An aspartate on one of its helices, flanked in sequence by a lysine and a leucine, gave this site on a SUI1 domain-containing protein a mix of charge and nonpolar surface. The binder was a 125-residue nanobody. Structures and binding outcomes alike came from computation, so experiments might tell a different story.

Target sequence: MAKKAASFAALGGLVFSTDAGRHCPDCRQPVDACTCKQTVIPAGDGIARVRRESKGRGGKTVTTITGVPLAEDALKDLATTLKKRCGTGGALKDGIIEIQGDHVELLLAELIKHGFKAKKSGG

Starting nanobody, numbered sequentially along the chain: QVQLQESGGGLVQAGGSLRLSCAASGRTFSIAAVGWFRKAPGKEREFVAAIKIFIDKTYYADSVKGRFAFSRDNAKNTVYLQMNSLKPEDTAVYYCVASLRSKGYYPSESFYNYWGQGTQVTVSS

A model of the two together, with the target as the first chain:
Amino acid sequence: MAKKAASFAALGGLVFSTDAGRHCPDCRQPVDACTCKQTVIPAGDGIARVRRESKGRGGKTVTTITGVPLAEDALKDLATTLKKRCGTGGALKDGIIEIQGDHVELLLAELIKHGFKAKKSGG
Amino acid sequence: QVQLQESGGGLVQAGGSLRLSCAASGRTFSIAAVGWFRKAPGKEREFVAAIKIFIDKTYYADSVKGRFAFSRDNAKNTVYLQMNSLKPEDTAVYYCVASLRSKGYYPSESFYNYWGQGTQVTVSS
């Protein structure tokens, strides 16, 4: 059975990383058995929502970003870059990016620069 | 979905330079990685270069490292591959590719969800 033209069997000669041979460097499975290519993008309207929140007993300000239409691993990359731009710490949990401090306007601008639809959320 | 359109190919003498462009359209906001593969006559298609979009991390095949470089124009949804010090063995059809994932084996064609139609690069000796 023919695959898509870009994925025909001529692909068998690809060069691998020296430390893994023909294994996925991230999941360590053989490349033929790797499930990392199965991409799940969260359901939703595709609009990133940025909200200032108070967390914990001290009421510390965090800024959260929800609804980003990225696969989890891509979302981790985005979160890493956003934390660096804000100069603060943060977390990614269950598809939600949390950045310490009040960074609503900066994060909106960054998300739009990356091509996302984004808006403030909250009240 | 995503559509990729290459341009910038052509004929160049050895030692010369070309800049390939890959313009993306459609639902481009979900693209996490962009790359290039090439197919020379009589050879298997091979990995050339890739970039992880959100952290700007680049990877190059050993045969092109130091000669080829990525750049981007996010406003135009376009990535570029600057190809310097071109050799006859760089002659190939170059394909722009894109992935919705950033974690995976970048040299594998199965890592990439979207493929362009290709642009011919010919390096004369």

At the outset, the binder's CDR1 loop lay against target Pro69, Ala74 and Phe116. In CDR2, Phe54 nestled among target Leu70, Leu78 and Phe116, while CDR3 reached target Asp73, Asp77 and the loop around Cys36. Each mutant was built on, and compared with, the best binder so far, called the working design.

## Mutant 1: S30I, Y105N

Think of S30I with Y105N as a predicted upgrade to binding. In CDR1, Ser30 had hydrogen-bonded to the backbone of target Pro69, whereas Ile30 grazed target Ile41, Pro69 and Leu70, a nonpolar patch plausibly suited to it. Position 105 in CDR3 had no lasting contact before or after. The pose shifted, and neither substitution could claim the gain alone. Both entered the working design.

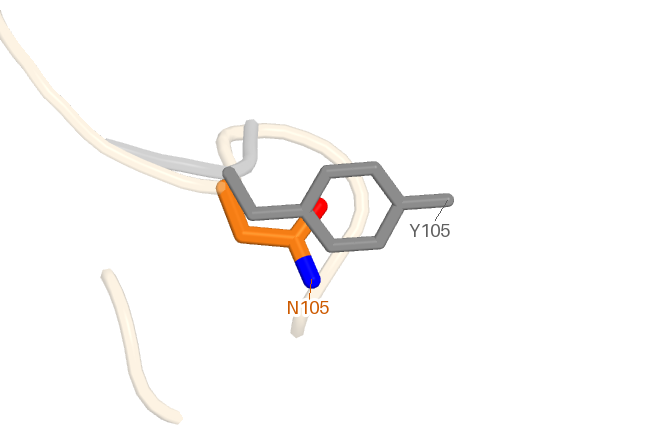
Y105N, with the old binder laid onto the new pose, the old side chain gray and the new orange; target residues, blue in close-ups, are too distant to appear. Dashes in these pictures mark polar contacts in a single prediction; the text counts only contacts that most of the models share.

## Mutant 2: I55M, S102G, S110Y

The effect of I55M, S102G and S110Y on predicted binding was negative. Met55 in CDR2 kept isoleucine's contact with target Asp77 and added Thr80. In CDR3, Gly102 lost serine's hydrogen bonds to target Asp77 and the Asp73 backbone, though its own backbone still bonded to Asp73. Tyr110 left target Gln29 for Cys24 and Pro25 as the pose moved. The working design stood.

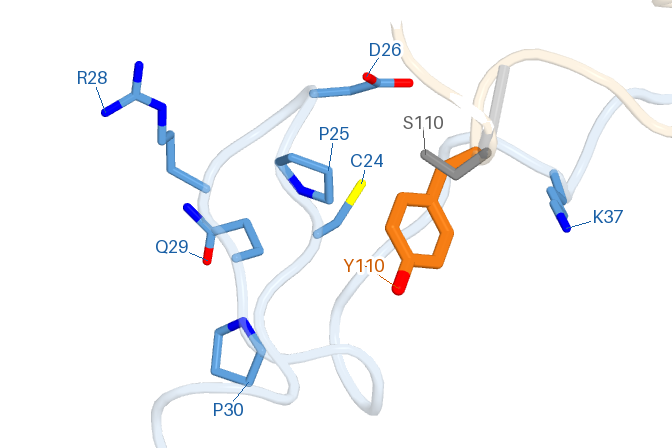
S110Y beside target Cys24, Pro25 and Gln29.

## Mutant 3: I30K, I55P, R101Y

A quick pass on I30K, I55P and R101Y predicted much weaker binding. In a different pose, Lys30 made a backbone hydrogen bond with target Ile41, but Pro55 lost target Asp77. In CDR3, Tyr101 traded arginine's contacts with target Thr35, Thr39 and Asp73 for Pro25. Removing a positive charge near an aspartate may have contributed. None was kept.

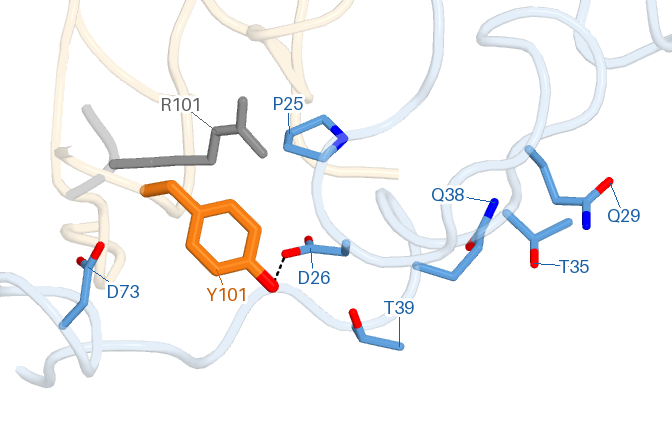
R101Y with target Pro25, Thr35, Thr39 and Asp73.

## Mutant 4: I55M, S102G

With I55M and S102G swapped in, the nanobody was predicted to bind far more weakly. Met55 still leaned on target Asp77, and Gly102 again shed serine's side-chain bonds. Binder Lys52 gained a salt bridge to Asp77, while binder Ala32 left target Ala74. The pair was dropped, with the blame unresolved.

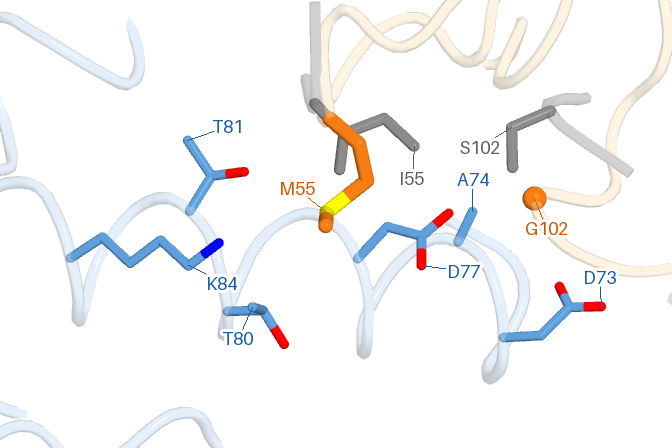
S102G and I55M near target Asp73, Asp77 and Thr80.

## Mutant 5: S110Y

Think of S110Y as neutral for predicted binding. Serine had touched target Gln29, and the tyrosine settled against target Phe16 and Pro25 in a shifted pose. Such partners generally suit an aromatic ring, yet brought no evident gain, so Ser110 stayed.

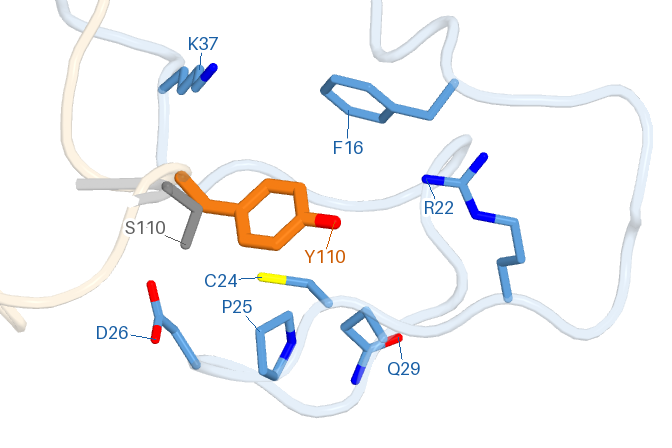
S110Y near target Phe16, Pro25 and Gln29.

## Mutant 6: I30K, I55N

The modelled effect of I30K and I55N on binding was negative. Lys30 rested on target Ile41 but lost Pro69 and Leu70, and Asn55 only brushed target Asp77 and Thr81. Both replaced a branched hydrocarbon with a polar side chain, perhaps loosening the fit. Both isoleucines remained.

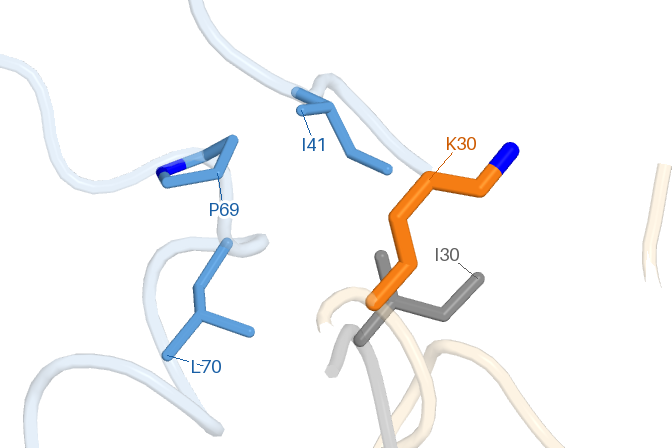
I30K beside target Ile41, Pro69 and Leu70.

## Mutant 7: F29Q, L100E, F111I

On a quick pass, F29Q, L100E and F111I seemed to help predicted binding. Gln29 in CDR1 kept target Phe116 but released Pro69. In CDR3, Glu100 added a hydrogen bond to target Thr39, which leucine could only lie against, and Ile111 skimmed target Cys36 and Lys37, where phenylalanine had no stable contact.

As the pose shifted, binder Ser108 and Ser110 bonded to target Asp26, and binder Asn113 to the target's Lys37 backbone. A better-seated CDR3 may explain the gain, though no substitution was isolated. This mutant became the working design.

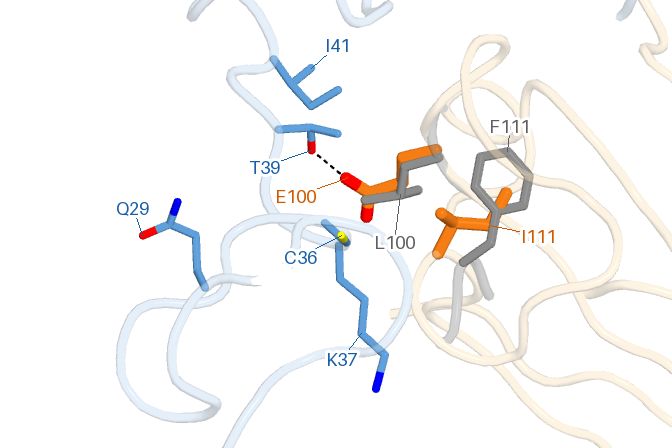
L100E and F111I near target Cys36, Lys37 and Thr39.

## Mutant 8: I30T, I111V

Swapping in I30T and I111V left predicted binding about level with the working design. Thr30 sat against target Ile41 and Pro69, which isoleucine had lightly touched, while the shorter Val111 fell away from target Cys36 and Lys37. These contacts seemed to have some latitude. Neither substitution was adopted.

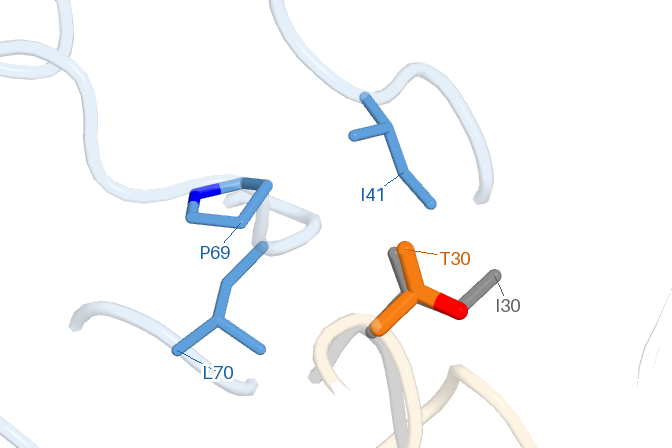
I30T beside target Ile41, Pro69 and Leu70.

## Mutant 9: I55Y, S110E

Think of I55Y with S110E as a large predicted downgrade. The bulky Tyr55 left target Asp77 and just reached Thr81. Glu110 lay against target Cys24 in a shifted pose, and the bonds from binder positions 108 and 110 to target Asp26 vanished. Repulsion between the carboxylates was one possible cause. The mutant was discarded.

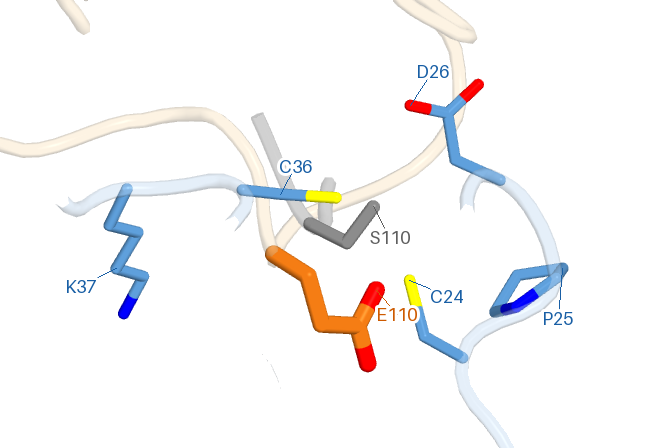
S110E near target Cys24 and Asp26.

## Mutant 10: I55V, S108D

The computed effect of I55V and S108D on binding was neutral. Val55, branched like isoleucine, preserved the contact with target Asp77. Asp108 lost serine's bond to target Asp26, and the bonds from binder Ser110 and Asn113 also went as the pose moved. That network therefore appeared dispensable here. The working design was unchanged.

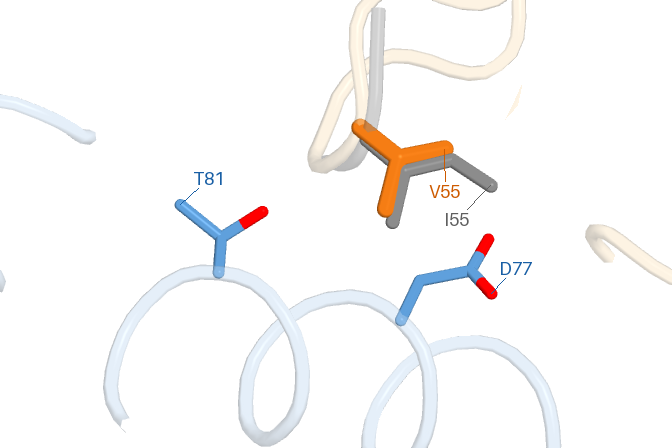
I55V near target Asp77 and Thr81, with the old binder laid onto the new pose.

## Mutant 11: Q29Y, I55A, S110G

A quick pass on Q29Y, I55A and S110G predicted a steep loss of binding. Tyr29 added target Pro69 to its Phe116 contact, but Ala55 scarcely reached target Asp77, and Gly110 had no hydroxyl for target Asp26. Since mutant 10 had tolerated losing that bond, the shrunken position 55 was a reasonable suspect. Nothing carried forward.

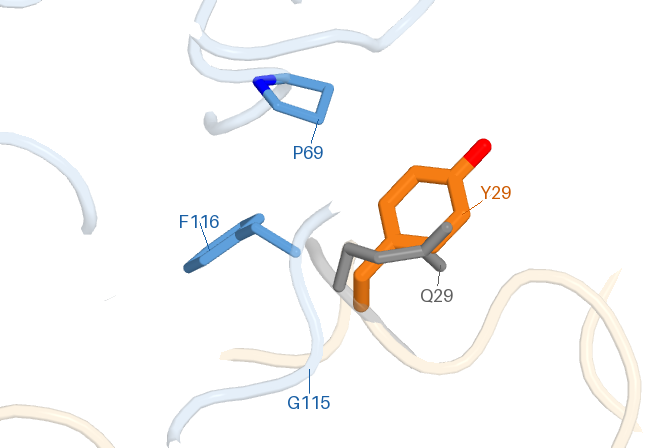
Q29Y with target Pro69, Gly115 and Phe116.

## Mutant 12: F54L

With F54L swapped in, the nanobody was expected to bind much like the working design. Leucine kept target Leu70, Asp77, Leu78 and Phe116 and the backbone bond to Thr81, exchanging His114 for Ala74. This pocket apparently accepted a sizable hydrophobic group with or without a ring. Phe54 was retained.

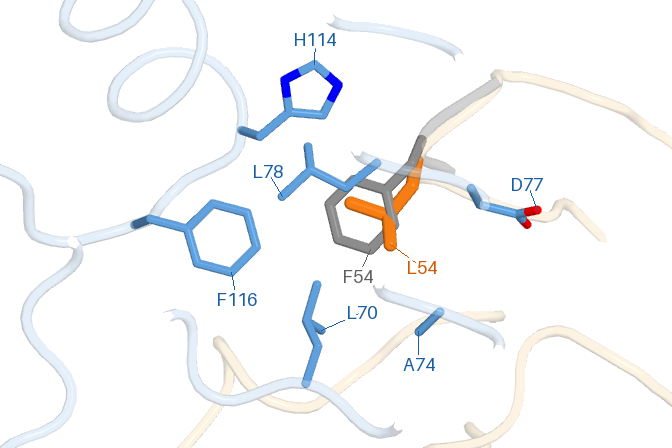
F54L among target Leu70, Leu78, His114 and Phe116.

## Mutant 13: F54N, S102N, Y112A

Think of F54N, S102N and Y112A as a severe downgrade in predicted binding. No reliable complex emerged, so new contacts could not be read. The substitutions made the pocket residue polar, enlarged the serine facing target Asp73 and Asp77, and removed a CDR3 ring near target Lys37. Any could have mattered, and all were rejected.

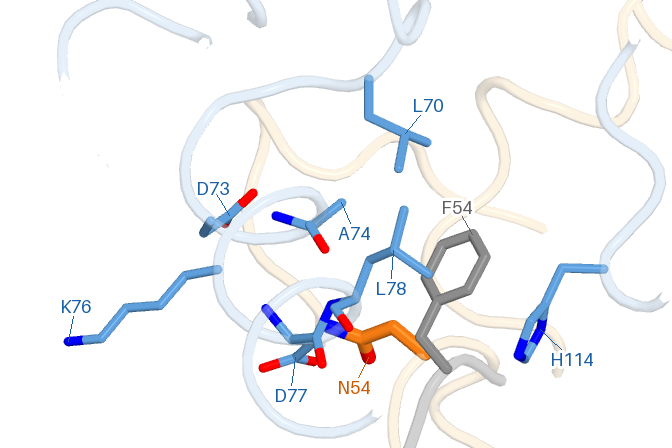
F54N near target Leu70, Asp77 and Leu78, with the mutant laid onto the earlier pose.

## Mutant 14: Q29F, S102Y, S110G

The predicted effect of Q29F, S102Y and S110G on binding was strongly negative, and the mutant, which could not be placed with confidence, was set aside. Phe29 had been accommodated in earlier designs, and Gly110 in mutant 11's pose. Suspicion fell on Tyr102, perhaps too large for serine's spot against target Asp73, Ala74 and Asp77.

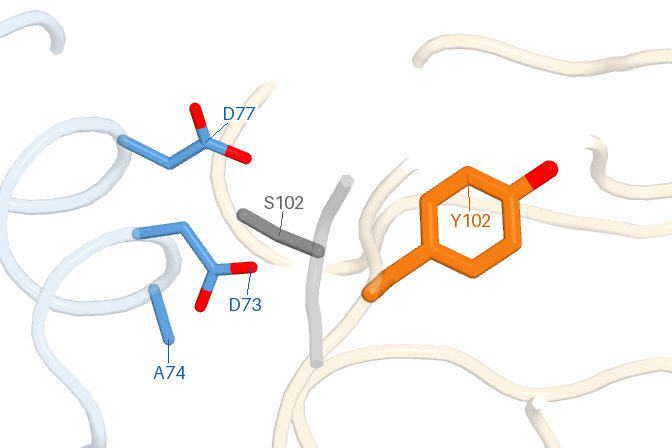
S102Y by target Asp73, Ala74 and Asp77, with the mutant laid onto the earlier pose.

## Mutant 15: I31M, S102R, I111L

On a quick pass, I31M, S102R and I111L seemed to hurt predicted binding badly, leaving the pose uncertain. Ile31 in CDR1 had only grazed target Leu70, and Ile111 target Cys36 and Lys37. Arg102 offered a complementary charge to the target's aspartates but may have lacked room. The working design stood.

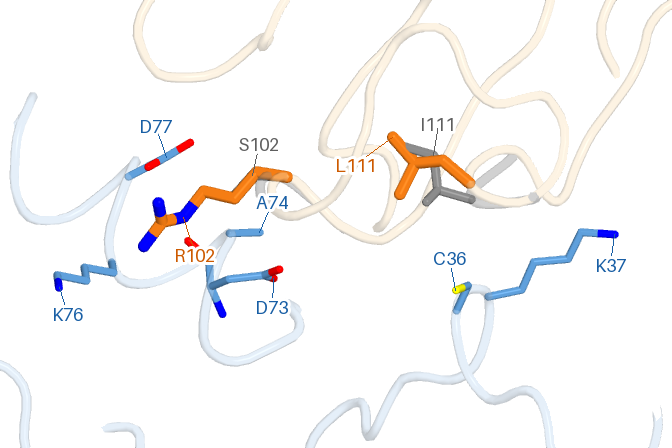
S102R and I111L near target Asp73, Asp77, Cys36 and Lys37, with the mutant laid onto the earlier pose.

## Mutant 16: S102G

Swapping in S102G alone gave a stronger predicted binder. Glycine kept its backbone bond to target Asp73 but gave up serine's bonds to Asp77 and the Asp73 and Ala74 backbones. Binder Lys103 also lost its backbone bond to Asp73. The contacts did not explain the gain, though glycine may have eased a tight fit.

Its poor showing in mutants 2 and 4 could have reflected I55M or the earlier background. Gly102 joined the working design.

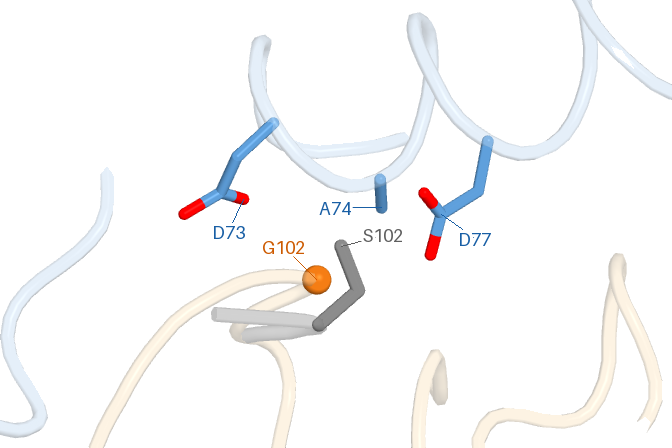
S102G beside target Asp73, Ala74 and Asp77.

## Mutant 17: Y112N

Think of Y112N as a major predicted downgrade, with no dependable pose. Tyr112 had made only glancing contact with target Lys37, too little to explain the loss. Its ring may instead have supported the shape of CDR3, which would also fit mutant 13. Tyrosine stayed.

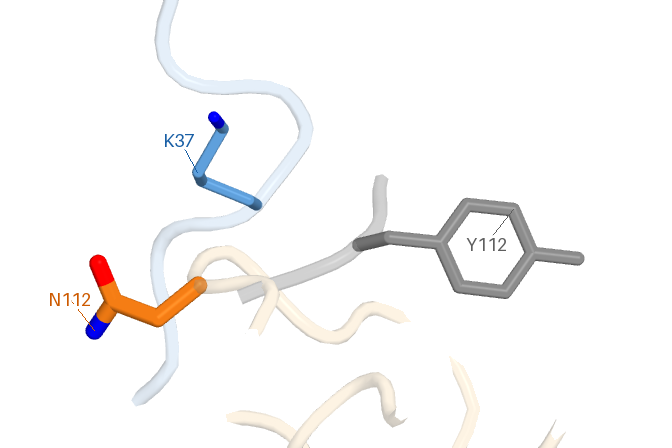
Y112N near target Lys37, with the mutant laid onto the earlier pose.

## Mutant 18: R101N

The effect of R101N on modelled binding was negative. Asparagine kept the bond to the target's Cys36 backbone but lost arginine's Thr39 contact and Asp73 salt bridge. Binder Gly102 and Lys103 also let go of Asp73. Arginine's reach and charge probably tied the target's loop and helix to CDR3, and it was kept.

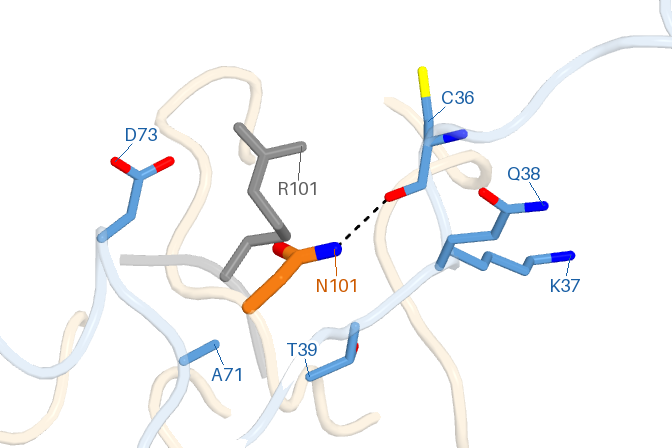
R101N with target Cys36, Thr39 and Asp73.

## What the predictions favored

The best design was mutant 16, carrying F29Q, S30I, L100E, S102G, Y105N and F111I. It had a confidently modelled interface and was predicted to bind far better than the start.

Final sequence: QVQLQESGGGLVQAGGSLRLSCAASGRTQIIAAVGWFRKAPGKEREFVAAIKIFIDKTYYADSVKGRFAFSRDNAKNTVYLQMNSLKPEDTAVYYCVASERGKGNYPSESIYNYWGQGTQVTVSS

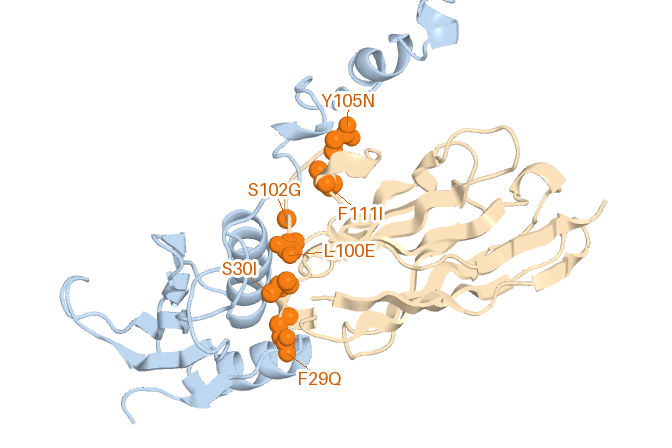
The final complex, with the target pale blue, the binder pale orange and side chains that differ from the start as orange spheres.

Against the target's helices, the predictions favored phenylalanine or leucine at binder position 54, filling the pocket of target Leu70, Leu78 and Phe116. Next door at position 55, isoleucine or valine suited target Asp77, which formed a salt bridge with binder Lys52. Every other replacement at 55 came in a weaker predicted binder, though never alone.

In CDR3, they favored Arg101 spanning target Cys36 and Asp73, glycine at 102, and tyrosine at 112. Glu100 bonded to target Thr39, and binder Asn105, Ser108 and Ser110 to target Asp26, although the serine bonds seemed negotiable. The choices to avoid were side chains larger than serine at 102, and small replacements for Arg101 or Tyr112.